# Antibody design against an actinomycete ArsR-type protein

The target was an HTH arsR-type domain-containing protein from Actinomycetes: MSNQDACTPGSSPPPLLDADEAAALAAAFKAVGDPTRLRLLHLIAAHDGGEACVCDLTAAFDLAGPTISHHLRVLREAGLVTGDRRGTWIYYRVRPDALAALSRVLLMEGVPA

The starting Fv, numbered sequentially along its heavy (HC) and light (LC) chains, was: VH: QVQLQESGPGLVKPSETLSLTCTVSGYSITSGGSWNWIRQPFGKGLEWMGYIDYRGDTYFNPSLKNRVTISRDTSKNQFSLKLSSVTAADTAVYYCAREDWDIGLLYWGQGTTVTVSS VL: DIQMTQSPSSLSASVGDRVTITCRASQDISNYLNWYQQKPGKAPKLLIYYADSLHSGVPSRFSGSGSGTDYTFTISSLQPEDIATYFCQQYLMLPLTFGGGTKLEIK

A model of the two together, with the target as the first chain:
Amino acid sequence: MSNQDACTPGSSPPPLLDADEAAALAAAFKAVGDPTRLRLLHLIAAHDGGEACVCDLTAAFDLAGPTISHHLRVLREAGLVTGDRRGTWIYYRVRPDALAALSRVLLMEGVPA
Amino acid sequence: QVQLQESGPGLVKPSETLSLTCTVSGYSITSGGSWNWIRQPFGKGLEWMGYIDYRGDTYFNPSLKNRVTISRDTSKNQFSLKLSSVTAADTAVYYCAREDWDIGLLYWGQGTTVTVSS
Amino acid sequence: DIQMTQSPSSLSASVGDRVTITCRASQDISNYLNWYQQKPGKAPKLLIYYADSLHSGVPSRFSGSGSGTDYTFTISSLQPEDIATYFCQQYLMLPLTFGGGTKLEIK
Repeated sequence: MSNQDACTPGSSPPPLLDADEAAALAAAFKAVGDPTRLRLLHLIAAHDGGEACVCDLTAAFDLAGPTISHHLRVLREAGLVTGDRRGTWIYYRVRPDALAALSRVLLMEGVPA
Repeated sequence: QVQLQESGPGLVKPSETLSLTCTVSGYSITSGGSWNWIRQPFGKGLEWMGYIDYRGDTYFNPSLKNRVTISRDTSKNQFSLKLSSVTAADTAVYYCAREDWDIGLLYWGQGTTVTVSS
Repeated sequence: DIQMTQSPSSLSASVGDRVTITCRASQDISNYLNWYQQKPGKAPKLLIYYADSLHSGVPSRFSGSGSGTDYTFTISSLQPEDIATYFCQQYLMLPLTFGGGTKLEIK
């Protein structure tokens, strides 16, 4: 009747998370593990239509422009944001598939067996 | 690999329309990016003329807006430049190029020289 | 329009020299700046994007730095194959604009 199988000799361990998938997820977590980048990601997602122009993002923070553009590059390289040129300006958008992957790992429901 | 190739007449008479086509291979012009025309007159620097993006929207350099038309043929994976009412000042090497939003103008054609002369 | 002022317009240096080219934007471009190399008869080739990021396959002797309105391109040890014209270009906003170029020659 017990479901407990503590320390059974010879039992196979559960499969590990795929190494390439783990590396990509870890890079994304490192990218959001900064207060400014987390606030920046949230701000982009909160803009109307889920996207924000670079002009609005730099204006929202009391930081030098290179600091914000550096953070946007880190988020982009980690696959958390994408962008598009719309007329005069570059617009940034969060990648919902990337955010969903982080959520699934933290909830332990999306980890493959 | 994305490749761009310009084609069109190398000689155009004054007051006529310059017409060039860029043929794109290795990437669909409707999948992303902006598809640009840049020119380089002899003795001068590079001048951005305009683009058509993957949605089909066009944007032109204000200094050339009323003379420039950019269009595309998605079935041939091509985009084209028309520059009306040309003068000798329009003699240049013409490049087509793709802008990637995060990197800028990464993929360029080889360029084609257009001479405006009687 | 954002004007890009590049200096010097020409430069002569010896193999092994450190070469520095500067570019000034008429307003803050927030590191949305590229450096290109153009050899005679060829299209520009991207070397540096985002002010300081080395494009794949570009030798490490090339580098970029700067912020705001002032940007610098450096060749740490000039090689014979580096004879070319170099351009900066901003891509923060349209119209895309280029510096006037720097023609680099070997003594």

All structures and binding outcomes here were computed, not measured.

## The target's Arg85 strand and recognition helix

Trial 1 checked HC tyrosine 51 to arginine and LC aspartate 28 to glutamate in silico, and it looked like a wash. HC Arg51 lost the tyrosine's hydrogen bond to the target's Gly87 backbone and put positive charge beside target Arg85, while LC Glu28 remained peripheral. The starting design stayed the template.

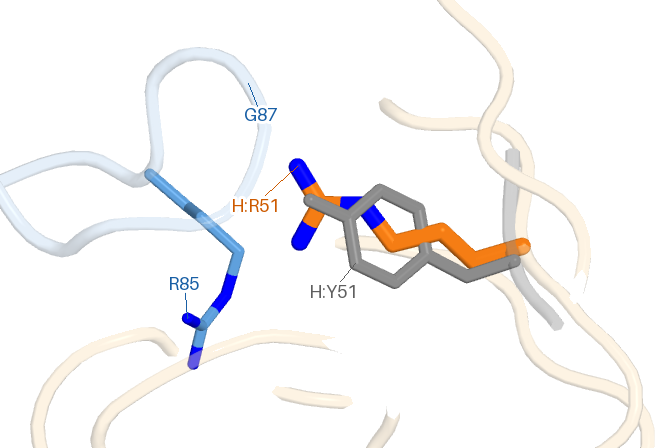
HC tyrosine 51 to arginine near target Arg85 and Gly87, with the old side chain gray, the new orange and target residues blue. Throughout, dashed lines are the polar contacts of just the one model drawn; the discussion ignores those that don't recur across predictions.

Trial 2 combined HC aspartate 102 to glycine, LC tyrosine 32 to isoleucine and LC tyrosine 49 to glycine, and predicted affinity declined sharply. No reliable complex emerged. HC Asp102 had paired with target Arg76, and LC Tyr32 had lain against target Val54, Ser69 and Ile90, so either loss could have mattered.

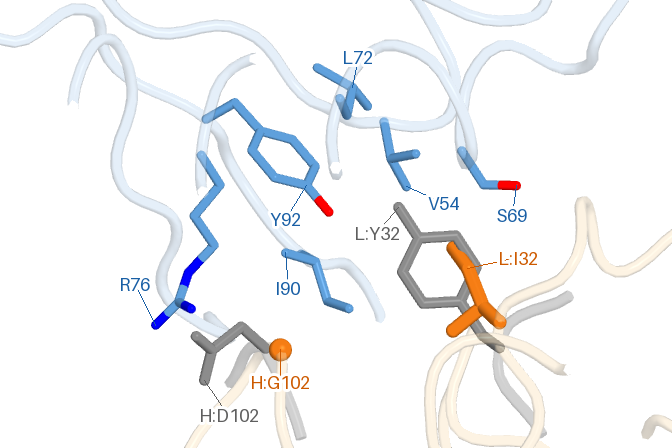
LC tyrosine 32 to isoleucine and HC aspartate 102 to glycine, with target Val54, Ser69, Arg76 and Ile90.

## CDR-L1 and the opposing loops

For trial 3, LC serine 30 to tyrosine with LC asparagine 31 to glycine, the result was a predicted gain. LC Tyr30 packed against target Thr58 instead of Gly65, and LC Gly31 added a backbone hydrogen bond to target Ser69. Glycine's flexibility may have let the loop settle closer. This became the template.

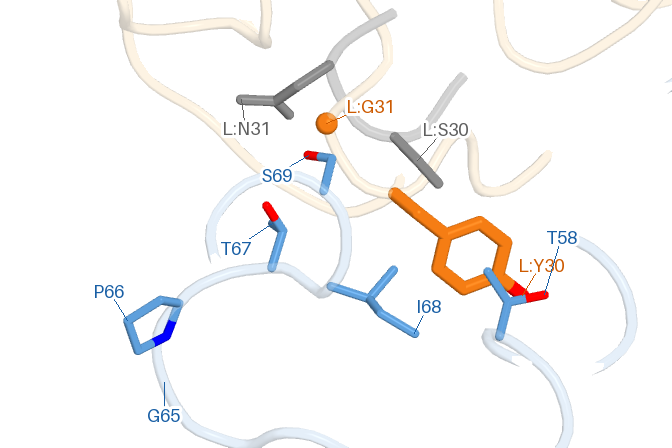
LC serine 30 to tyrosine and asparagine 31 to glycine, with target Thr58, Gly65 and Ser69.

Under trial 4's HC tyrosine 51 to serine, HC glutamate 99 to glutamine and LC glycine 31 to phenylalanine, modelled binding was much worse. Target Arg85 lost both its tyrosine packing and its salt bridge. LC Phe31 reached target Pro66 but gave up the Ser69 bond.

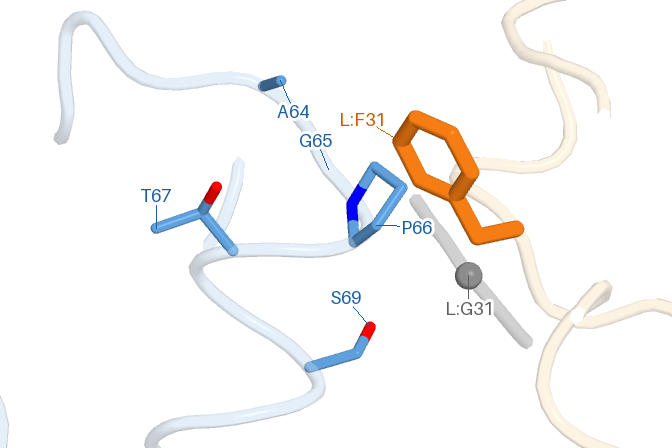
LC glycine 31 to phenylalanine, near target Pro66 and Ser69.

In trial 5, with HC tyrosine 59 to glutamate, LC tyrosine 30 to glutamine and LC tyrosine 91 to glycine, predicted engagement waned. LC Gln30 hydrogen-bonded to target Thr58, and HC Glu59 still touched target Gly87. However, LC Gly91 had no ring to cover hydrophobic target Ile90, and LC Gly31 released target Ser69.

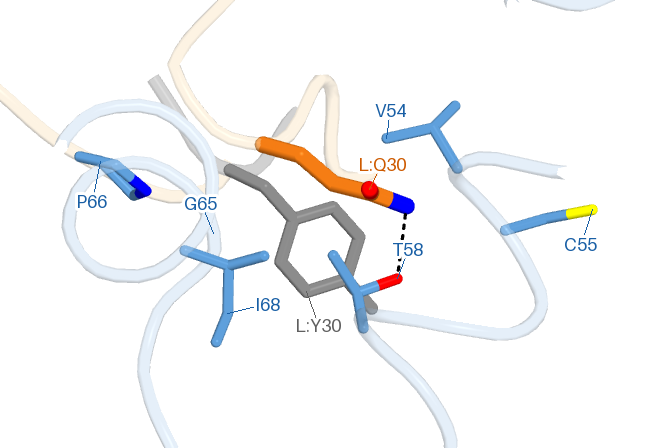
LC tyrosine 30 to glutamine, near target Thr58 and Gly65.

Trial 6 tested HC tyrosine 54 to histidine, LC tyrosine 30 to tryptophan and LC leucine 94 to phenylalanine, and looked like a large computed downgrade. The tryptophan spread over more of the target, but LC Gly31 and Leu92 let go of target Ser69 and Val54, suggesting crowding. HC His54 only grazed target Asp84, and LC Phe94 missed target Arg85.

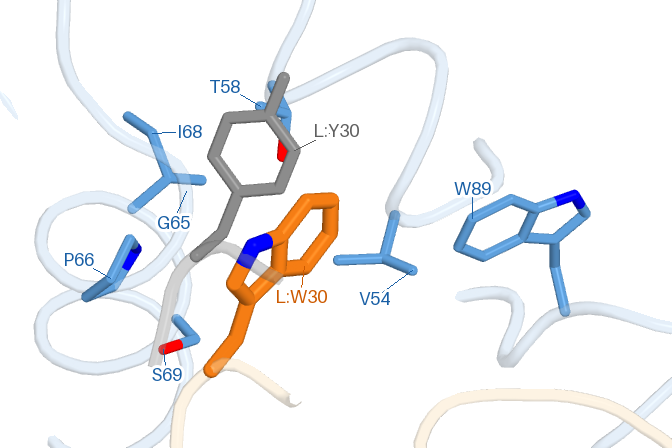
LC tyrosine 30 to tryptophan, among target Val54, Thr58, Pro66 and Trp89.

For trial 7, HC glutamate 99 to aspartate with LC tyrosine 30 to serine, tyrosine 32 to phenylalanine and methionine 93 to glutamine, predicted affinity declined. The shorter HC Asp99 no longer reached target Arg85, and LC Phe32 lacked the hydroxyl that had bonded to target Tyr92. The other substitutions preserved their contacts, although serine offered less packing surface.

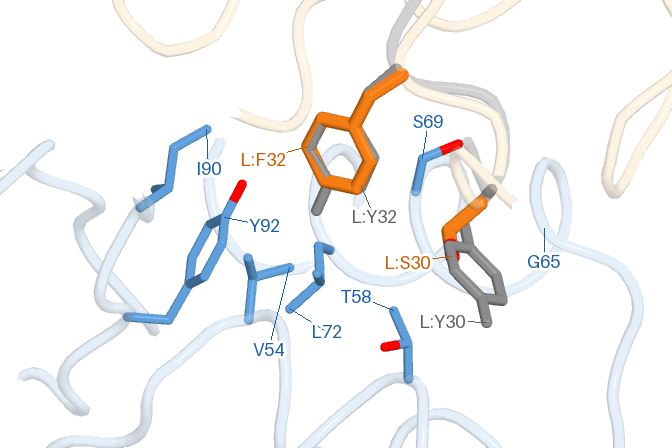
LC tyrosine 32 to phenylalanine and tyrosine 30 to serine, with target Thr58, Ser69 and Tyr92.

Trial 8 examined HC aspartate 53 to glutamate, LC tyrosine 30 to isoleucine and LC aspartate 52 to glutamate, and gave a large predicted loss. Neither longer acid held a steady contact. LC Ile30 still met target Thr58, but LC Gly31 and Leu92 again lost target Ser69 and Val54, perhaps because branching shifted the loop.

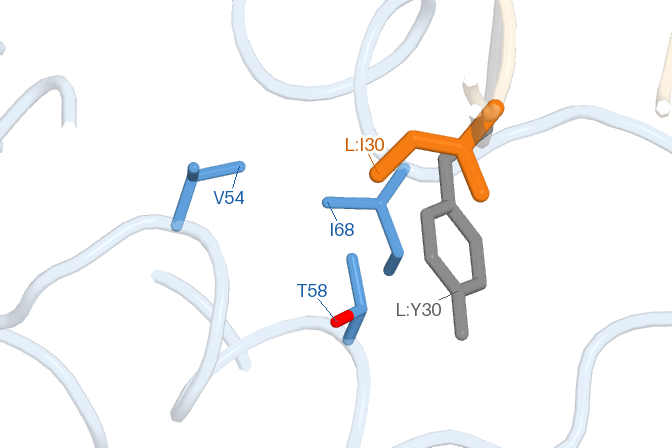
LC tyrosine 30 to isoleucine, near target Val54 and Thr58.

Under trial 9's HC isoleucine 103 to tyrosine and LC tyrosine 30 to serine, glycine 31 to glutamate and leucine 92 to isoleucine, modelled binding was worse. LC Glu31 bonded to target Thr67 and Ser69, but LC Ser30 left target Thr58 and LC Ile92 left target Val54. Polar contacts apparently did not repay the lost packing, and HC Tyr103 found no partner. Trial 3 remained the template.

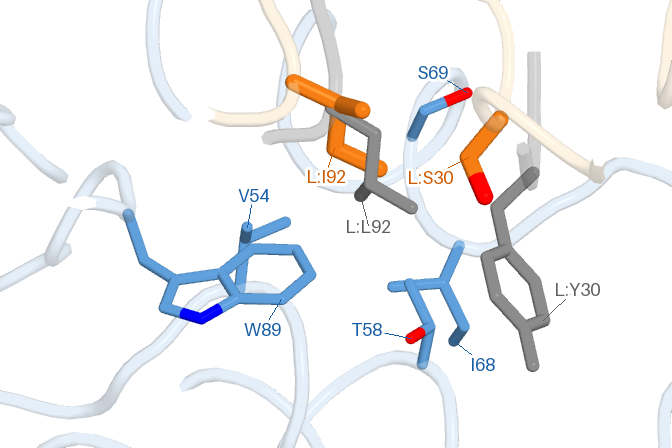
LC leucine 92 to isoleucine and tyrosine 30 to serine, with target Val54, Thr58 and Trp89.

## The Arg73–Arg76 face and neighboring Trp89

With trial 10's HC tyrosine 54 to lysine, LC tyrosine 49 to lysine and LC serine 53 to aspartate, predicted engagement intensified. LC Asp53 turned a hydrogen bond to target Arg73 into a salt bridge, despite lying near acidic target Glu77. Neither lysine made firm contact, and HC 54 lost its bond to target Asp84, but HC Asp100 and Ile103 now engaged target Arg76. All three substitutions entered the template.

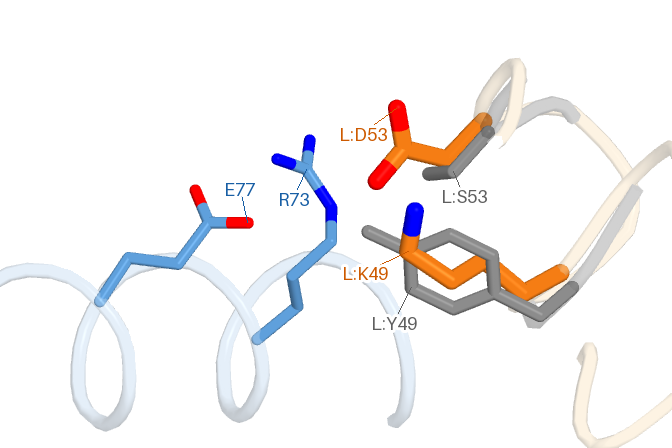
LC serine 53 to aspartate and tyrosine 49 to lysine, with target Arg73 and Glu77.

Trial 11 checked HC aspartate 102 to phenylalanine, LC tyrosine 50 to phenylalanine and LC leucine 92 to lysine in silico, and looked like a severe downgrade. The model could not place the antibody with confidence. As in trial 2, an acid facing target Arg76 was gone, while lysine probably suited the greasy target Val54 and Trp89 poorly.

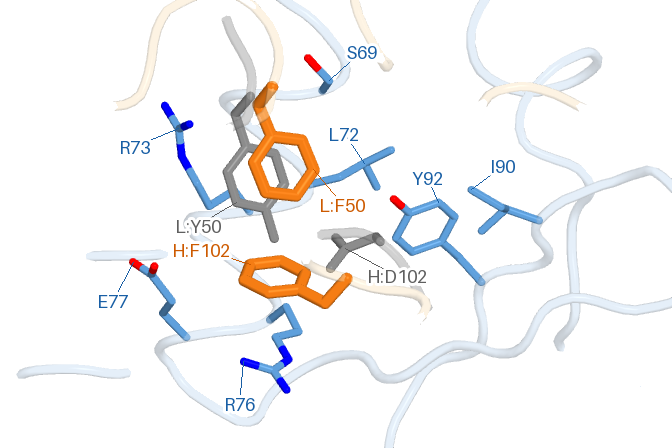
HC aspartate 102 and LC tyrosine 50, each to phenylalanine, with target Ser69, Arg73 and Arg76.

For trial 12, HC aspartate 100 to glycine with LC leucine 92 to phenylalanine and leucine 94 to tyrosine, predicted affinity fell steeply. LC Phe92 reached target Thr58 and LC Tyr94 bonded to target Arg85. However, HC 100 lost its salt bridge to target Arg76 and packing vanished elsewhere, suggesting that the larger rings disturbed the fit.

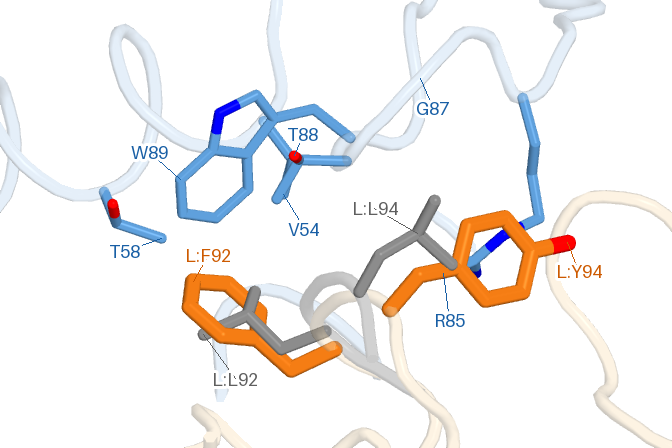
LC leucine 92 to phenylalanine and leucine 94 to tyrosine, with target Thr58, Arg85 and Trp89.

## CDR-L2, CDR-H3 and their surroundings

Trial 13 examined HC isoleucine 103 to lysine and LC tyrosine 50 to asparagine, and gave predicted parity with the template. The small amide hydrogen-bonded to target Ser69 and Arg73, and LC Asp52 paired with that arginine. Meanwhile HC 100 and 103 disengaged from target Arg76, plausibly cancelling the benefit. Neither substitution was kept.

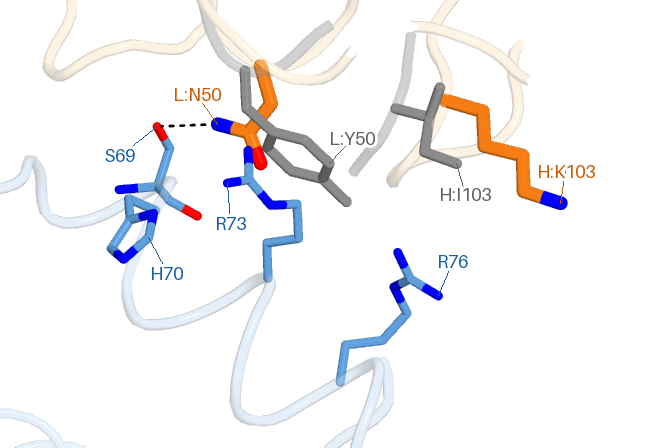
LC tyrosine 50 to asparagine and HC isoleucine 103 to lysine, with target Ser69, Arg73 and Arg76.

Under trial 14's LC tyrosine 32 to phenylalanine, aspartate 53 to serine and methionine 93 to glutamine, modelled binding was essentially unaffected. LC Phe32 preserved the ring's packing, LC Ser53 hydrogen-bonded to target Arg73, and LC Gln93 kept target Trp89. The hydroxyl and salt bridge thus seemed dispensable here, cautioning against crediting trial 10 to LC Asp53 alone. The template stood.

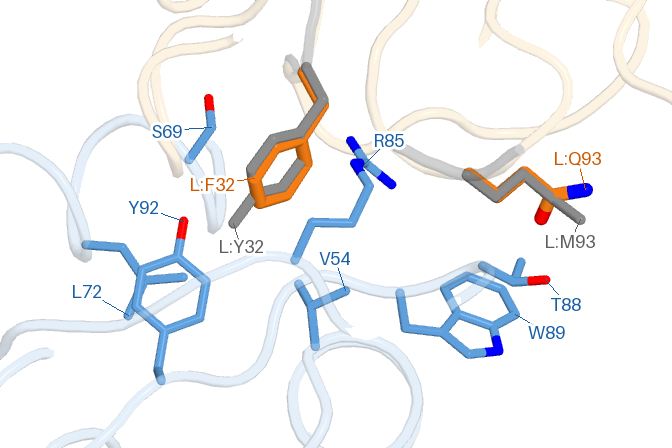
LC tyrosine 32 to phenylalanine and methionine 93 to glutamine, with target Val54, Trp89 and Tyr92.

In trial 15, with LC tyrosine 30 to leucine, glycine 31 to asparagine, tyrosine 32 to phenylalanine and tyrosine 50 to aspartate, predicted engagement waned. LC Asp50 formed a salt bridge with target Arg73, but LC 30 and 31 lost their backbone bonds to target Ser69. HC contacts with target Arg76 also thinned.

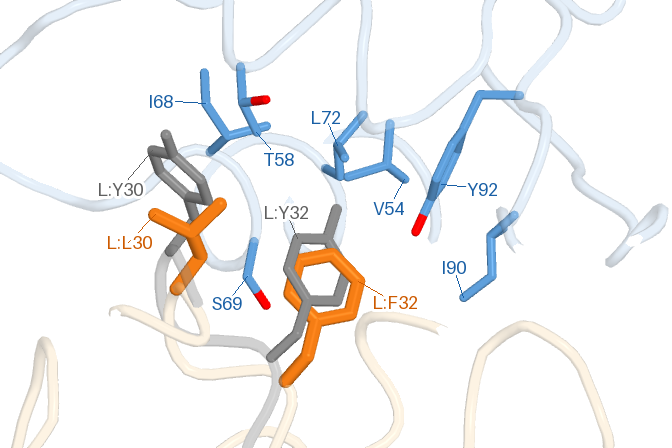
LC tyrosine 32 to phenylalanine and tyrosine 30 to leucine, with target Thr58, Ser69 and Tyr92.

Trial 16 combined HC glutamate 99 to aspartate, HC isoleucine 103 to lysine, LC tyrosine 50 to asparagine and LC alanine 51 to threonine, and looked like a computed upgrade. LC Asn50 again bonded to target Ser69 and Arg73, and HC Trp101 engaged target Gly83 and Ile90, although HC 99 and 100 lost their salt bridges. Only HC Asp99 and LC Thr51 distinguished this from trial 13. Neither steadily touched the target, so their effect was probably indirect. All four were kept.

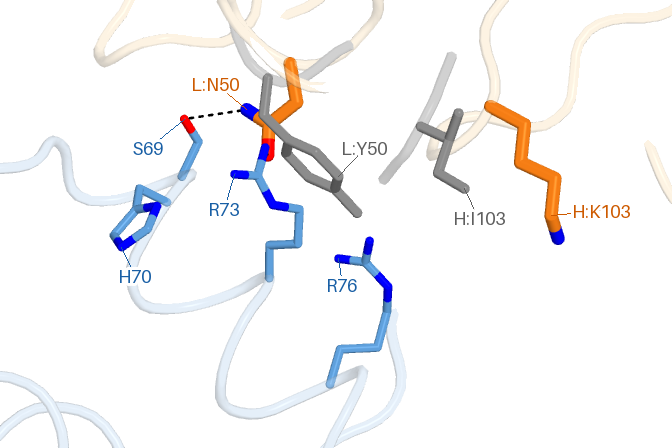
LC tyrosine 50 to asparagine and HC isoleucine 103 to lysine, with target Ser69, Arg73 and Arg76.

## The whole interface

Trial 16 gave the best design, with a confident modelled interface and predicted binding far better than the start: VH: QVQLQESGPGLVKPSETLSLTCTVSGYSITSGGSWNWIRQPFGKGLEWMGYIDKRGDTYFNPSLKNRVTISRDTSKNQFSLKLSSVTAADTAVYYCARDDWDKGLLYWGQGTTVTVSS VL: DIQMTQSPSSLSASVGDRVTITCRASQDIYGYLNWYQQKPGKAPKLLIKNTDDLHSGVPSRFSGSGSGTDYTFTISSLQPEDIATYFCQQYLMLPLTFGGGTKLEIK

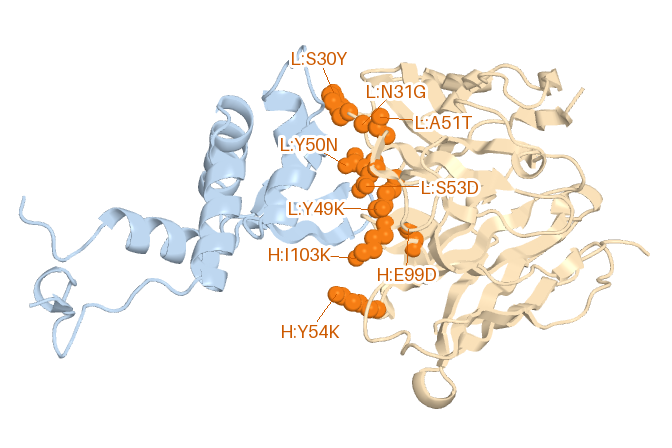
The final complex, with the target pale blue, the binder pale orange and substituted side chains as orange spheres.

The predictions favored a CDR-L1 whose backbone bonded to target Ser69, with tyrosine at LC 30, glycine at LC 31 and an aromatic ring at LC 32. Target Arg73 suited polar or acidic partners at LC 50, 52 and 53, and target Arg76 suited HC Asp102 beside the broad packing of HC Trp101. Along the target's hairpin, HC Arg55 paired with Asp84, while LC Tyr91, Leu92 and Leu94 covered Ile90, Trp89 and Thr88, respectively.

Because substitutions came in groups, these preferences remained inferences. The predictions argued against removing the acid at HC 102, replacing LC Tyr30 or Gly31, or putting aromatic rings at LC 92 and 94. Extra contacts rarely paid when the hold on target Ser69 or Val54 slipped.